# An antibody Fv against a PLAT domain-containing protein

## The starting interface

The starting design was an antibody Fv whose heavy chain (HC) and light chain (LC) lay across several strands and adjoining loops of a PLAT domain-containing protein from Natrialbaceae. All structures and effects on binding described here were predicted by computation, and none was measured.

Target sequence: MSSNYSSNQSVLSYIEIANADNQPHTIHVRVDYENEEIFSDSYVIKGRNESGPLQHQWINQDWPDEPGHFRVHMRMDRNSEWITVDSKEASDEYALQIAYWIGGDGSGIPYWETIDFESYEEGRQESIVV

Starting design: VH: QVQLQESGPGLVKPSETLSLTCTVSGFSVGYYYLHWVRQAPGKGLEWLGVITDYGRTRYNTPFTSRLTISVDTSKNQFSLKLSSVTAADTAVYYCARFEDFYFDHWGQGTLVTVSS VL: EIVLTQSPDFQSVTPKEKVTITCRASQSIRNVLHWYQQKPDQSPKLLIKHASTLESGIPSRFSGSGSGTDFTLTINSLEAEDAATYYCQQGYSLRSTFGQGTKLEIK

Here is the predicted structure of the unmutated complex.
Amino acid sequence: MSSNYSSNQSVLSYIEIANADNQPHTIHVRVDYENEEIFSDSYVIKGRNESGPLQHQWINQDWPDEPGHFRVHMRMDRNSEWITVDSKEASDEYALQIAYWIGGDGSGIPYWETIDFESYEEGRQESIVV
Amino acid sequence: QVQLQESGPGLVKPSETLSLTCTVSGFSVGYYYLHWVRQAPGKGLEWLGVITDYGRTRYNTPFTSRLTISVDTSKNQFSLKLSSVTAADTAVYYCARFEDFYFDHWGQGTLVTVSS
Amino acid sequence: EIVLTQSPDFQSVTPKEKVTITCRASQSIRNVLHWYQQKPDQSPKLLIKHASTLESGIPSRFSGSGSGTDFTLTINSLEAEDAATYYCQQGYSLRSTFGQGTKLEIK
């Protein structure tokens, strides 16, 4: 029996943006909690120099640290389309952790995974170090 | 020139820990996501896990309790440890570099046999 | 888990003929599907990335198509050196997966 986990709801962990393209990109991020926008910001992620390190941007958790229905909307540059990750599709662990990966061809793909409480707490404490 | 090379014992006894090292050149282990993939004799490719360029790991579900992937940036190496091995863990083990959602470079592979 | 199912498992082929191999994903993976060639005792070699983009140095007789759940690798005018096992791989999830493989042999 899980002592601190509701099987029907998750919290939302920090968001990562990674850029493997050699061009900079702007990523627009919105977070809805229970159908209400509670976070909105934009991030310019530098390009990766040839043979250099992958470029990262971590978005520290600035939304409720509570289980619920989260939708994370992400849009790259001046694209008209938003891509949405919906927490209702990822509720079999404590938290949802999302990353938006910009590939070397300049395309962006969101991915996500569910993580246990220990991993969530570790990420929450360490996401401040960017 | 990008190169990856697996090394480690080719024979491991049941219940012991399989330990492999991937030595890379032409890039820094700290700049890429790095993966381990294995292939049992006559079988297909099986993804084992990844270590990110900032040290976080993700493992294939059946291996979560037995698998450890780690990195040593000073030696430009990353490693795999698989505990409590059985004959089912006999395979060729590959290290691979992740680029744009695919594996752009692979090591040559090393066969590890689990036998008494 | 995203399951990739290839078809056929095995095919005996005649040189210069067209060969088609399919990969079906258990859910939409957009175009994040890649193809590898593996010859005996060798590492996999990347052929096609993002469903249809030919990797540098790969002969133009190889092509890929598809998006969503259904993907195809095509070899136009098979050569003897193309006898190998072919795998699809999805990178849509960080927990990557491979198809079971398709072995091509020359008649």

Residues are numbered sequentially along each chain, and those without an HC or LC label belong to the target.

At the centre, HC Tyr33, HC Phe98 and HC Phe101 gathered around Trp101, while the light chain covered Ile109 and Tyr111. CDR-H2 lay against Glu16, His56 and Trp58, and CDR-H3 reached the loop at Gly104. Salt bridges joined HC Glu99 to Arg48, and both HC Arg58 and LC Arg95 to Glu113. Each mutant was built on the running best and compared with it.

## CDR-H1, CDR-H2 and CDR-L1

The first mutant combined HC Tyr31Phe in CDR-H1 with HC Asp53Ser in CDR-H2 and was a poorer predicted binder. The tyrosine had rested on Gly52 and Pro53, while the aspartate had touched Leu54 and hydrogen-bonded to His56. A shorter, neutral serine might not sustain that bond, but the mutant could not be placed reliably, and neither mutation was tested alone.

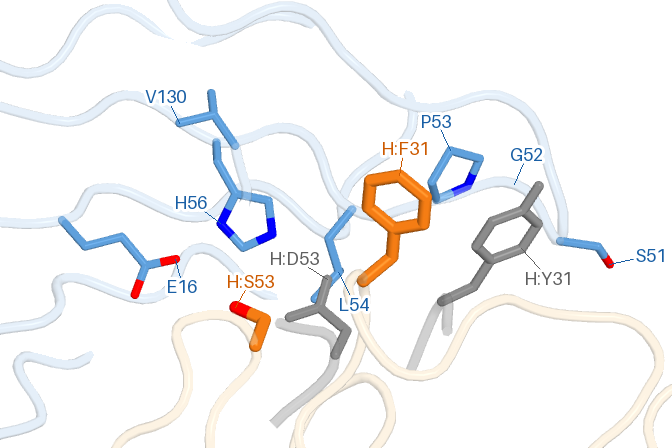
HC Tyr31Phe and HC Asp53Ser near Gly52, Pro53, Leu54 and His56, with old side chains in gray, new ones in orange and target residues in blue. These views use one predicted model apiece and draw its polar contacts as dashes; the discussion ignores those that don't recur across predictions.

HC Tyr54Ser, in CDR-H2, left predicted binding essentially unchanged and was not retained. The tyrosine had hydrogen-bonded to Glu16 and lain against His56 and Trp58, whereas serine only grazed Trp58. HC Tyr33 also lost its bond to Glu16, and HC Phe98 its contact with Trp101. These interactions apparently contributed less than their appearance suggested.

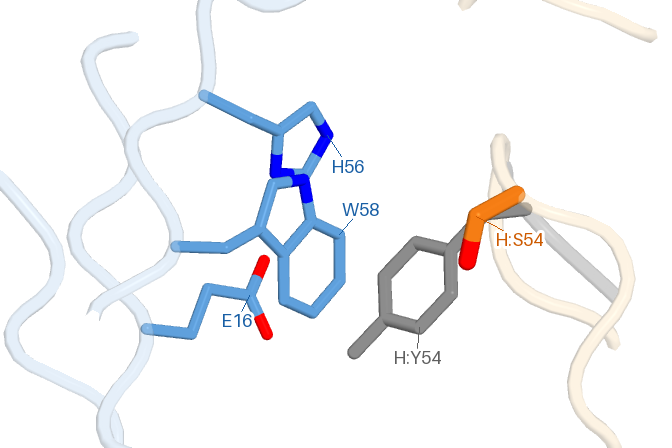
HC Tyr54Ser beside Glu16, His56 and Trp58.

Pairing HC Tyr54Arg with LC Val32Ile in CDR-L1 gave a predicted loss. Arginine stayed against His56 and Trp58 without the bond to Glu16, and isoleucine met Ile109 as valine had. Since HC position 54 had tolerated serine, the extra bulk in the light chain was a plausible cause, although the contacts did not establish this.

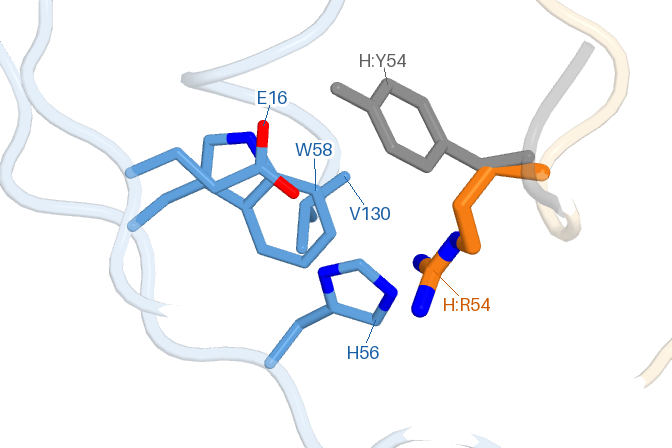
HC Tyr54Arg with Glu16, His56, Trp58 and Val130.

With LC Arg30Ile and LC Val32Met, both in CDR-L1, the modelled interface deteriorated sharply. The original residues had supplied a hydrogen bond to the Gly108 backbone and a nonpolar contact with Ile109, respectively. No dependable arrangement emerged for the mutant. An isoleucine side chain cannot make that bond, and methionine may have been too long for the valine's place, but the two effects could not be separated.

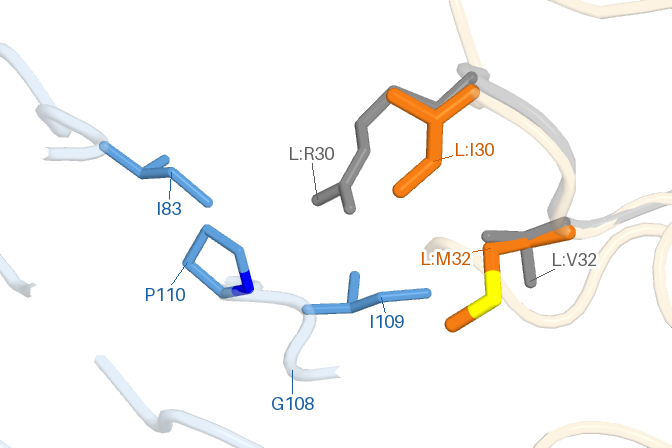
LC Arg30Ile and LC Val32Met, superimposed on the earlier design's pose, near Ile83, Gly108 and Ile109.

HC Arg56Gln, in CDR-H2, was computed to be neutral. Glutamine preserved the hydrogen bond to Tyr14 and added one to Glu126, suggesting that a polar side chain sufficed without a positive charge. The starting design remained the running best.

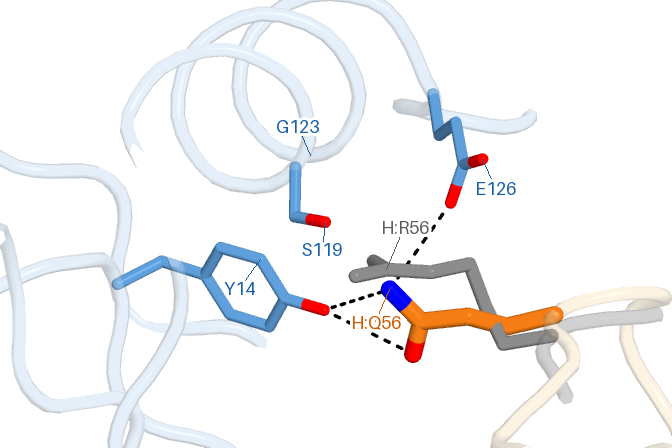
HC Arg56Gln near Tyr14 and Glu126.

## CDR-H3 and the Arg48 contact

HC Asp100Ser, in CDR-H3, produced a predicted gain and became the running best. Like aspartate, serine touched Gly103 and hydrogen-bonded to the Gly104 backbone. Elsewhere, the backbone of LC Gly91 gained a bond to Tyr111. Because the target loop also carried Asp105, the benefit may have come from removing a negative charge near it while keeping a small hydrogen-bonding group.

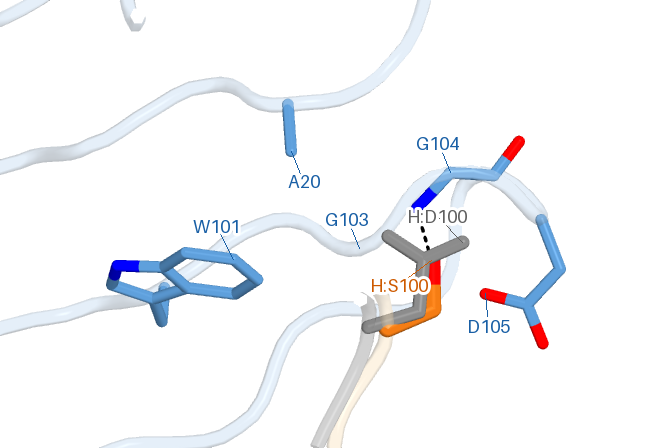
HC Asp100Ser beside Gly103, Gly104 and Asp105.

On this background, HC Tyr32Asp in CDR-H1 was far inferior by the score. Tyrosine had both packed against Arg48 and hydrogen-bonded to it. Aspartate formed a salt bridge with that arginine, but the existing bridge from HC Glu99 disappeared, and HC Ser100 and HC Phe101 lost contact with Gly103. The new carboxylate may have competed for Arg48 and unsettled CDR-H3.

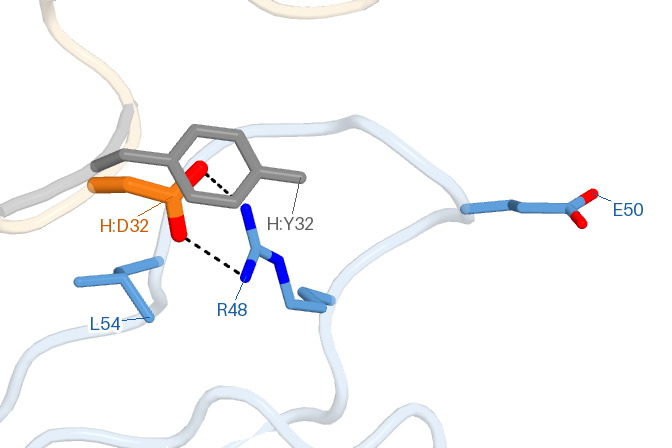
HC Tyr32Asp with Arg48, Glu50 and Leu54.

HC Phe98Ile, in CDR-H3, brought a large predicted loss. The phenyl ring had lain against Trp101 and Tyr111, whereas isoleucine found no lasting partner on the target. The bonds from LC Arg30 to Gly108 and LC Gly91 to Tyr111 also vanished, as did the contact of HC Phe101 with Gly103. A shorter, branched side chain probably could not reach the two aromatic rings or support the surrounding loops.

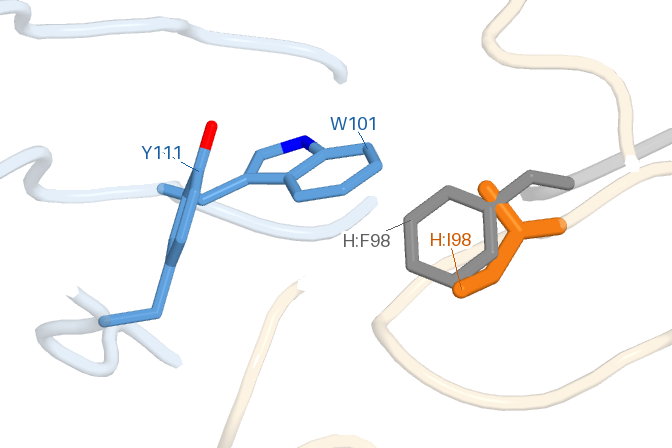
HC Phe98Ile near Trp101 and Tyr111.

## The strand from Gly108 to Glu113

LC Arg30Gln made no appreciable difference to predicted binding and was set aside. Glutamine gave up the bond to the Gly108 backbone and formed no persistent replacement. That bond therefore seemed dispensable, which cast suspicion for the earlier CDR-L1 loss on the methionine, or on the isoleucine itself.

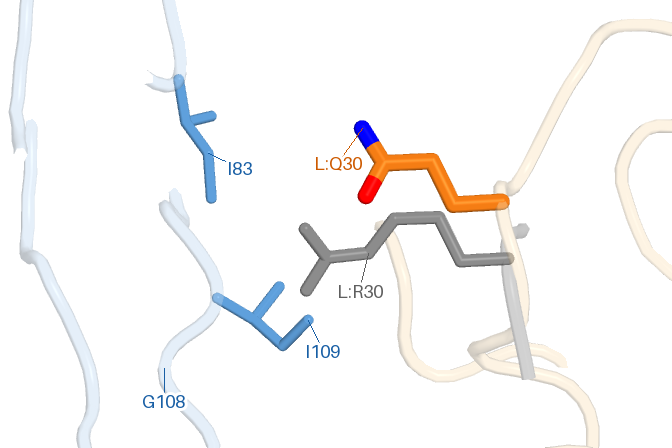
LC Arg30Gln near Ile83, Gly108 and Ile109.

HC Arg58Lys, in CDR-H2, was about level with the running best by the score. Lysine reproduced both the packing and the salt bridge with Glu113, so either long, positive side chain appeared adequate. Arginine was kept.

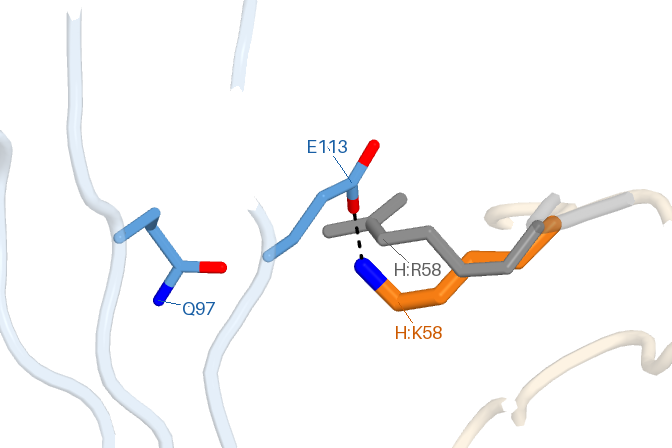
HC Arg58Lys with Gln97 and Glu113.

HC Tyr54Arg together with LC Leu94Tyr in CDR-L3 was computed to be favorable, and both mutations were carried forward. Arginine again lay against His56 and Trp58 without the bond to Glu16. Where leucine had touched only Tyr111, the new tyrosine also reached Glu113. HC Glu99 gained a hydrogen bond to the Gly104 backbone, and HC Ser100 gained bonds to the backbone and side chain of Asp105. In exchange, HC Asp53 no longer packed against His56, nor HC Phe101 against Gly103, and LC Arg30 released Gly108. The longer reach of tyrosine offered a reasonable explanation, though neither mutation was isolated.

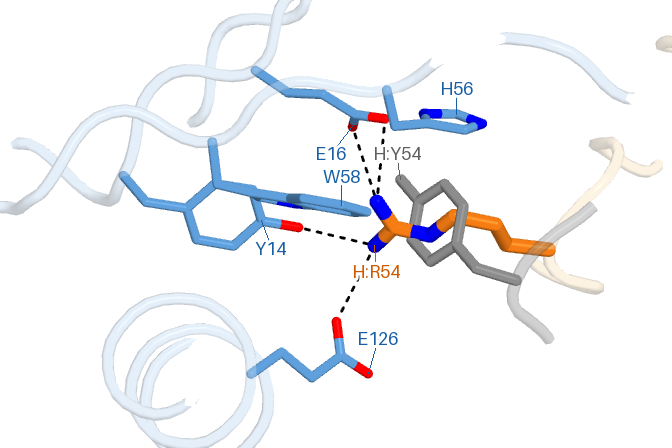
HC Tyr54Arg among Tyr14, Glu16, His56 and Trp58.

## The aromatic centre and its flanks

With HC Tyr33Trp in CDR-H1, the modelled interface improved, and this mutant became the running best. Tyrosine had contacted Trp101 alone, while tryptophan spanned Trp101 and Tyr111. The broader ring presumably covered this patch well enough to outweigh the packing lost between HC Tyr32 and Arg48, HC Phe98 and Trp101, and LC Tyr92 and Ile109.

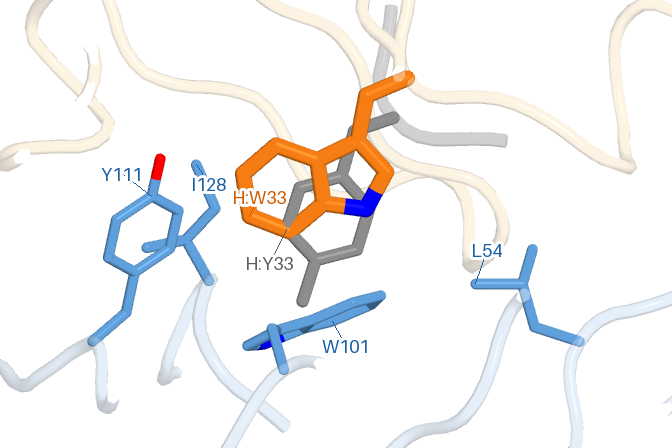
HC Tyr33Trp with Leu54, Trp101, Tyr111 and Ile128.

HC Ser100Asp and LC Tyr94Leu, which restored two starting residues, yielded a much poorer predicted binder. Aspartate kept the bond to Gly104 but lost those to Asp105, placing its own negative charge close to that carboxylate. Leucine touched only Tyr111, whereas the tyrosine in the running best had also contacted Ile128 and hydrogen-bonded to Glu113. HC Arg58 gained packing against Glu113, but HC Arg54 lost a salt bridge that it had by then formed with Glu16. The result was consistent with repulsion at Asp105, although the share due to each reversal remained unknown.

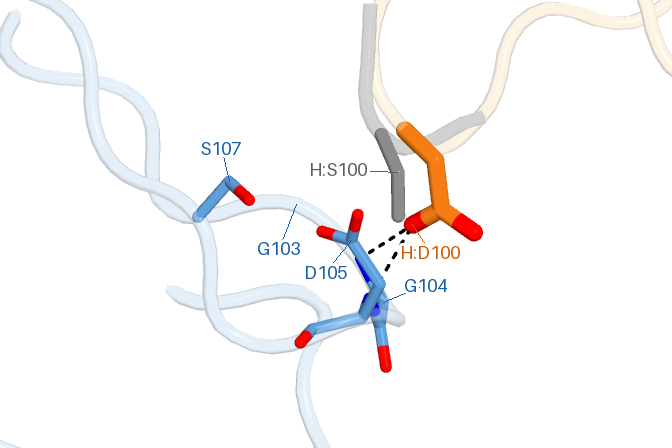
HC Ser100Asp beside Gly103, Gly104, Asp105 and Ser107.

HC Arg54Thr was computed to be roughly neutral and was not adopted. Arginine had bridged to Glu16, hydrogen-bonded to His56 and lain against His56, Trp58 and Val130. Threonine retained only the packing with His56, while HC Arg58 gained packing with Glu113. As with serine earlier, a small residue served about as well, which suggested that LC Tyr94 mattered more than the arginine introduced alongside it.

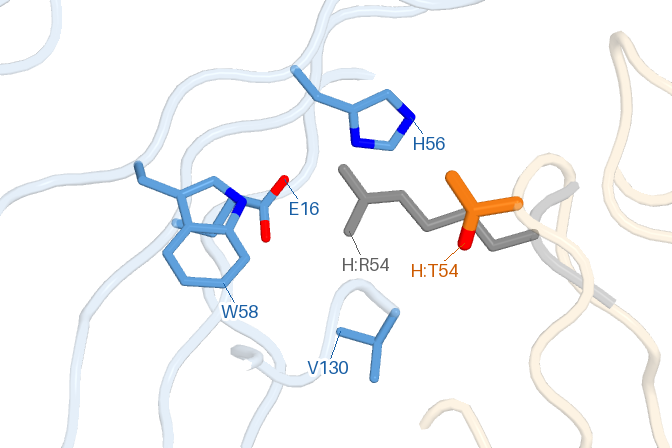
HC Arg54Thr with Glu16, His56, Trp58 and Val130.

## The interface as a whole

The best design carried HC Tyr33Trp, HC Tyr54Arg, HC Asp100Ser and LC Leu94Tyr. It was far superior to the starting design by the score, and its interface was predicted with confidence.

Final design: VH: QVQLQESGPGLVKPSETLSLTCTVSGFSVGYYWLHWVRQAPGKGLEWLGVITDRGRTRYNTPFTSRLTISVDTSKNQFSLKLSSVTAADTAVYYCARFESFYFDHWGQGTLVTVSS VL: EIVLTQSPDFQSVTPKEKVTITCRASQSIRNVLHWYQQKPDQSPKLLIKHASTLESGIPSRFSGSGSGTDFTLTINSLEAEDAATYYCQQGYSYRSTFGQGTKLEIK

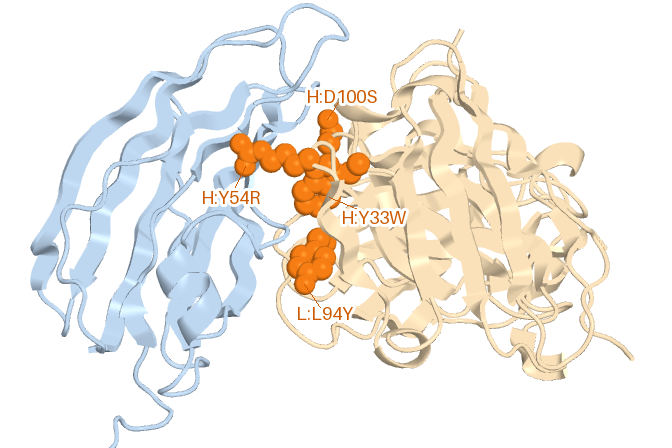
The whole final complex, with the target in pale blue, the binder in pale orange and the side chains that differ from the start as orange spheres.

The predictions favored broad aromatic coverage of Trp101 and Tyr111, supplied by HC Trp33 and HC Phe98, with the unmutated HC Phe101 alongside. They also favored a small, neutral hydrogen-bonding residue at HC position 100, facing Gly104 and Asp105, and probably a tyrosine at LC position 94, reaching Tyr111, Glu113 and Ile128. Salt bridges from HC Glu99 to Arg48 and from HC position 58 to Glu113 accompanied this core, with arginine or lysine serving in the latter. HC positions 54 and 56 and LC position 30 tolerated neutral polar replacements.

The predictions argued against a negative charge beside Asp105, a second acid at HC position 32 competing for Arg48, and loss of the ring at HC position 98. Enlarging LC Val32, or altering HC Tyr31 and HC Asp53, also appeared unfavorable in the models, although that evidence came only from paired mutations.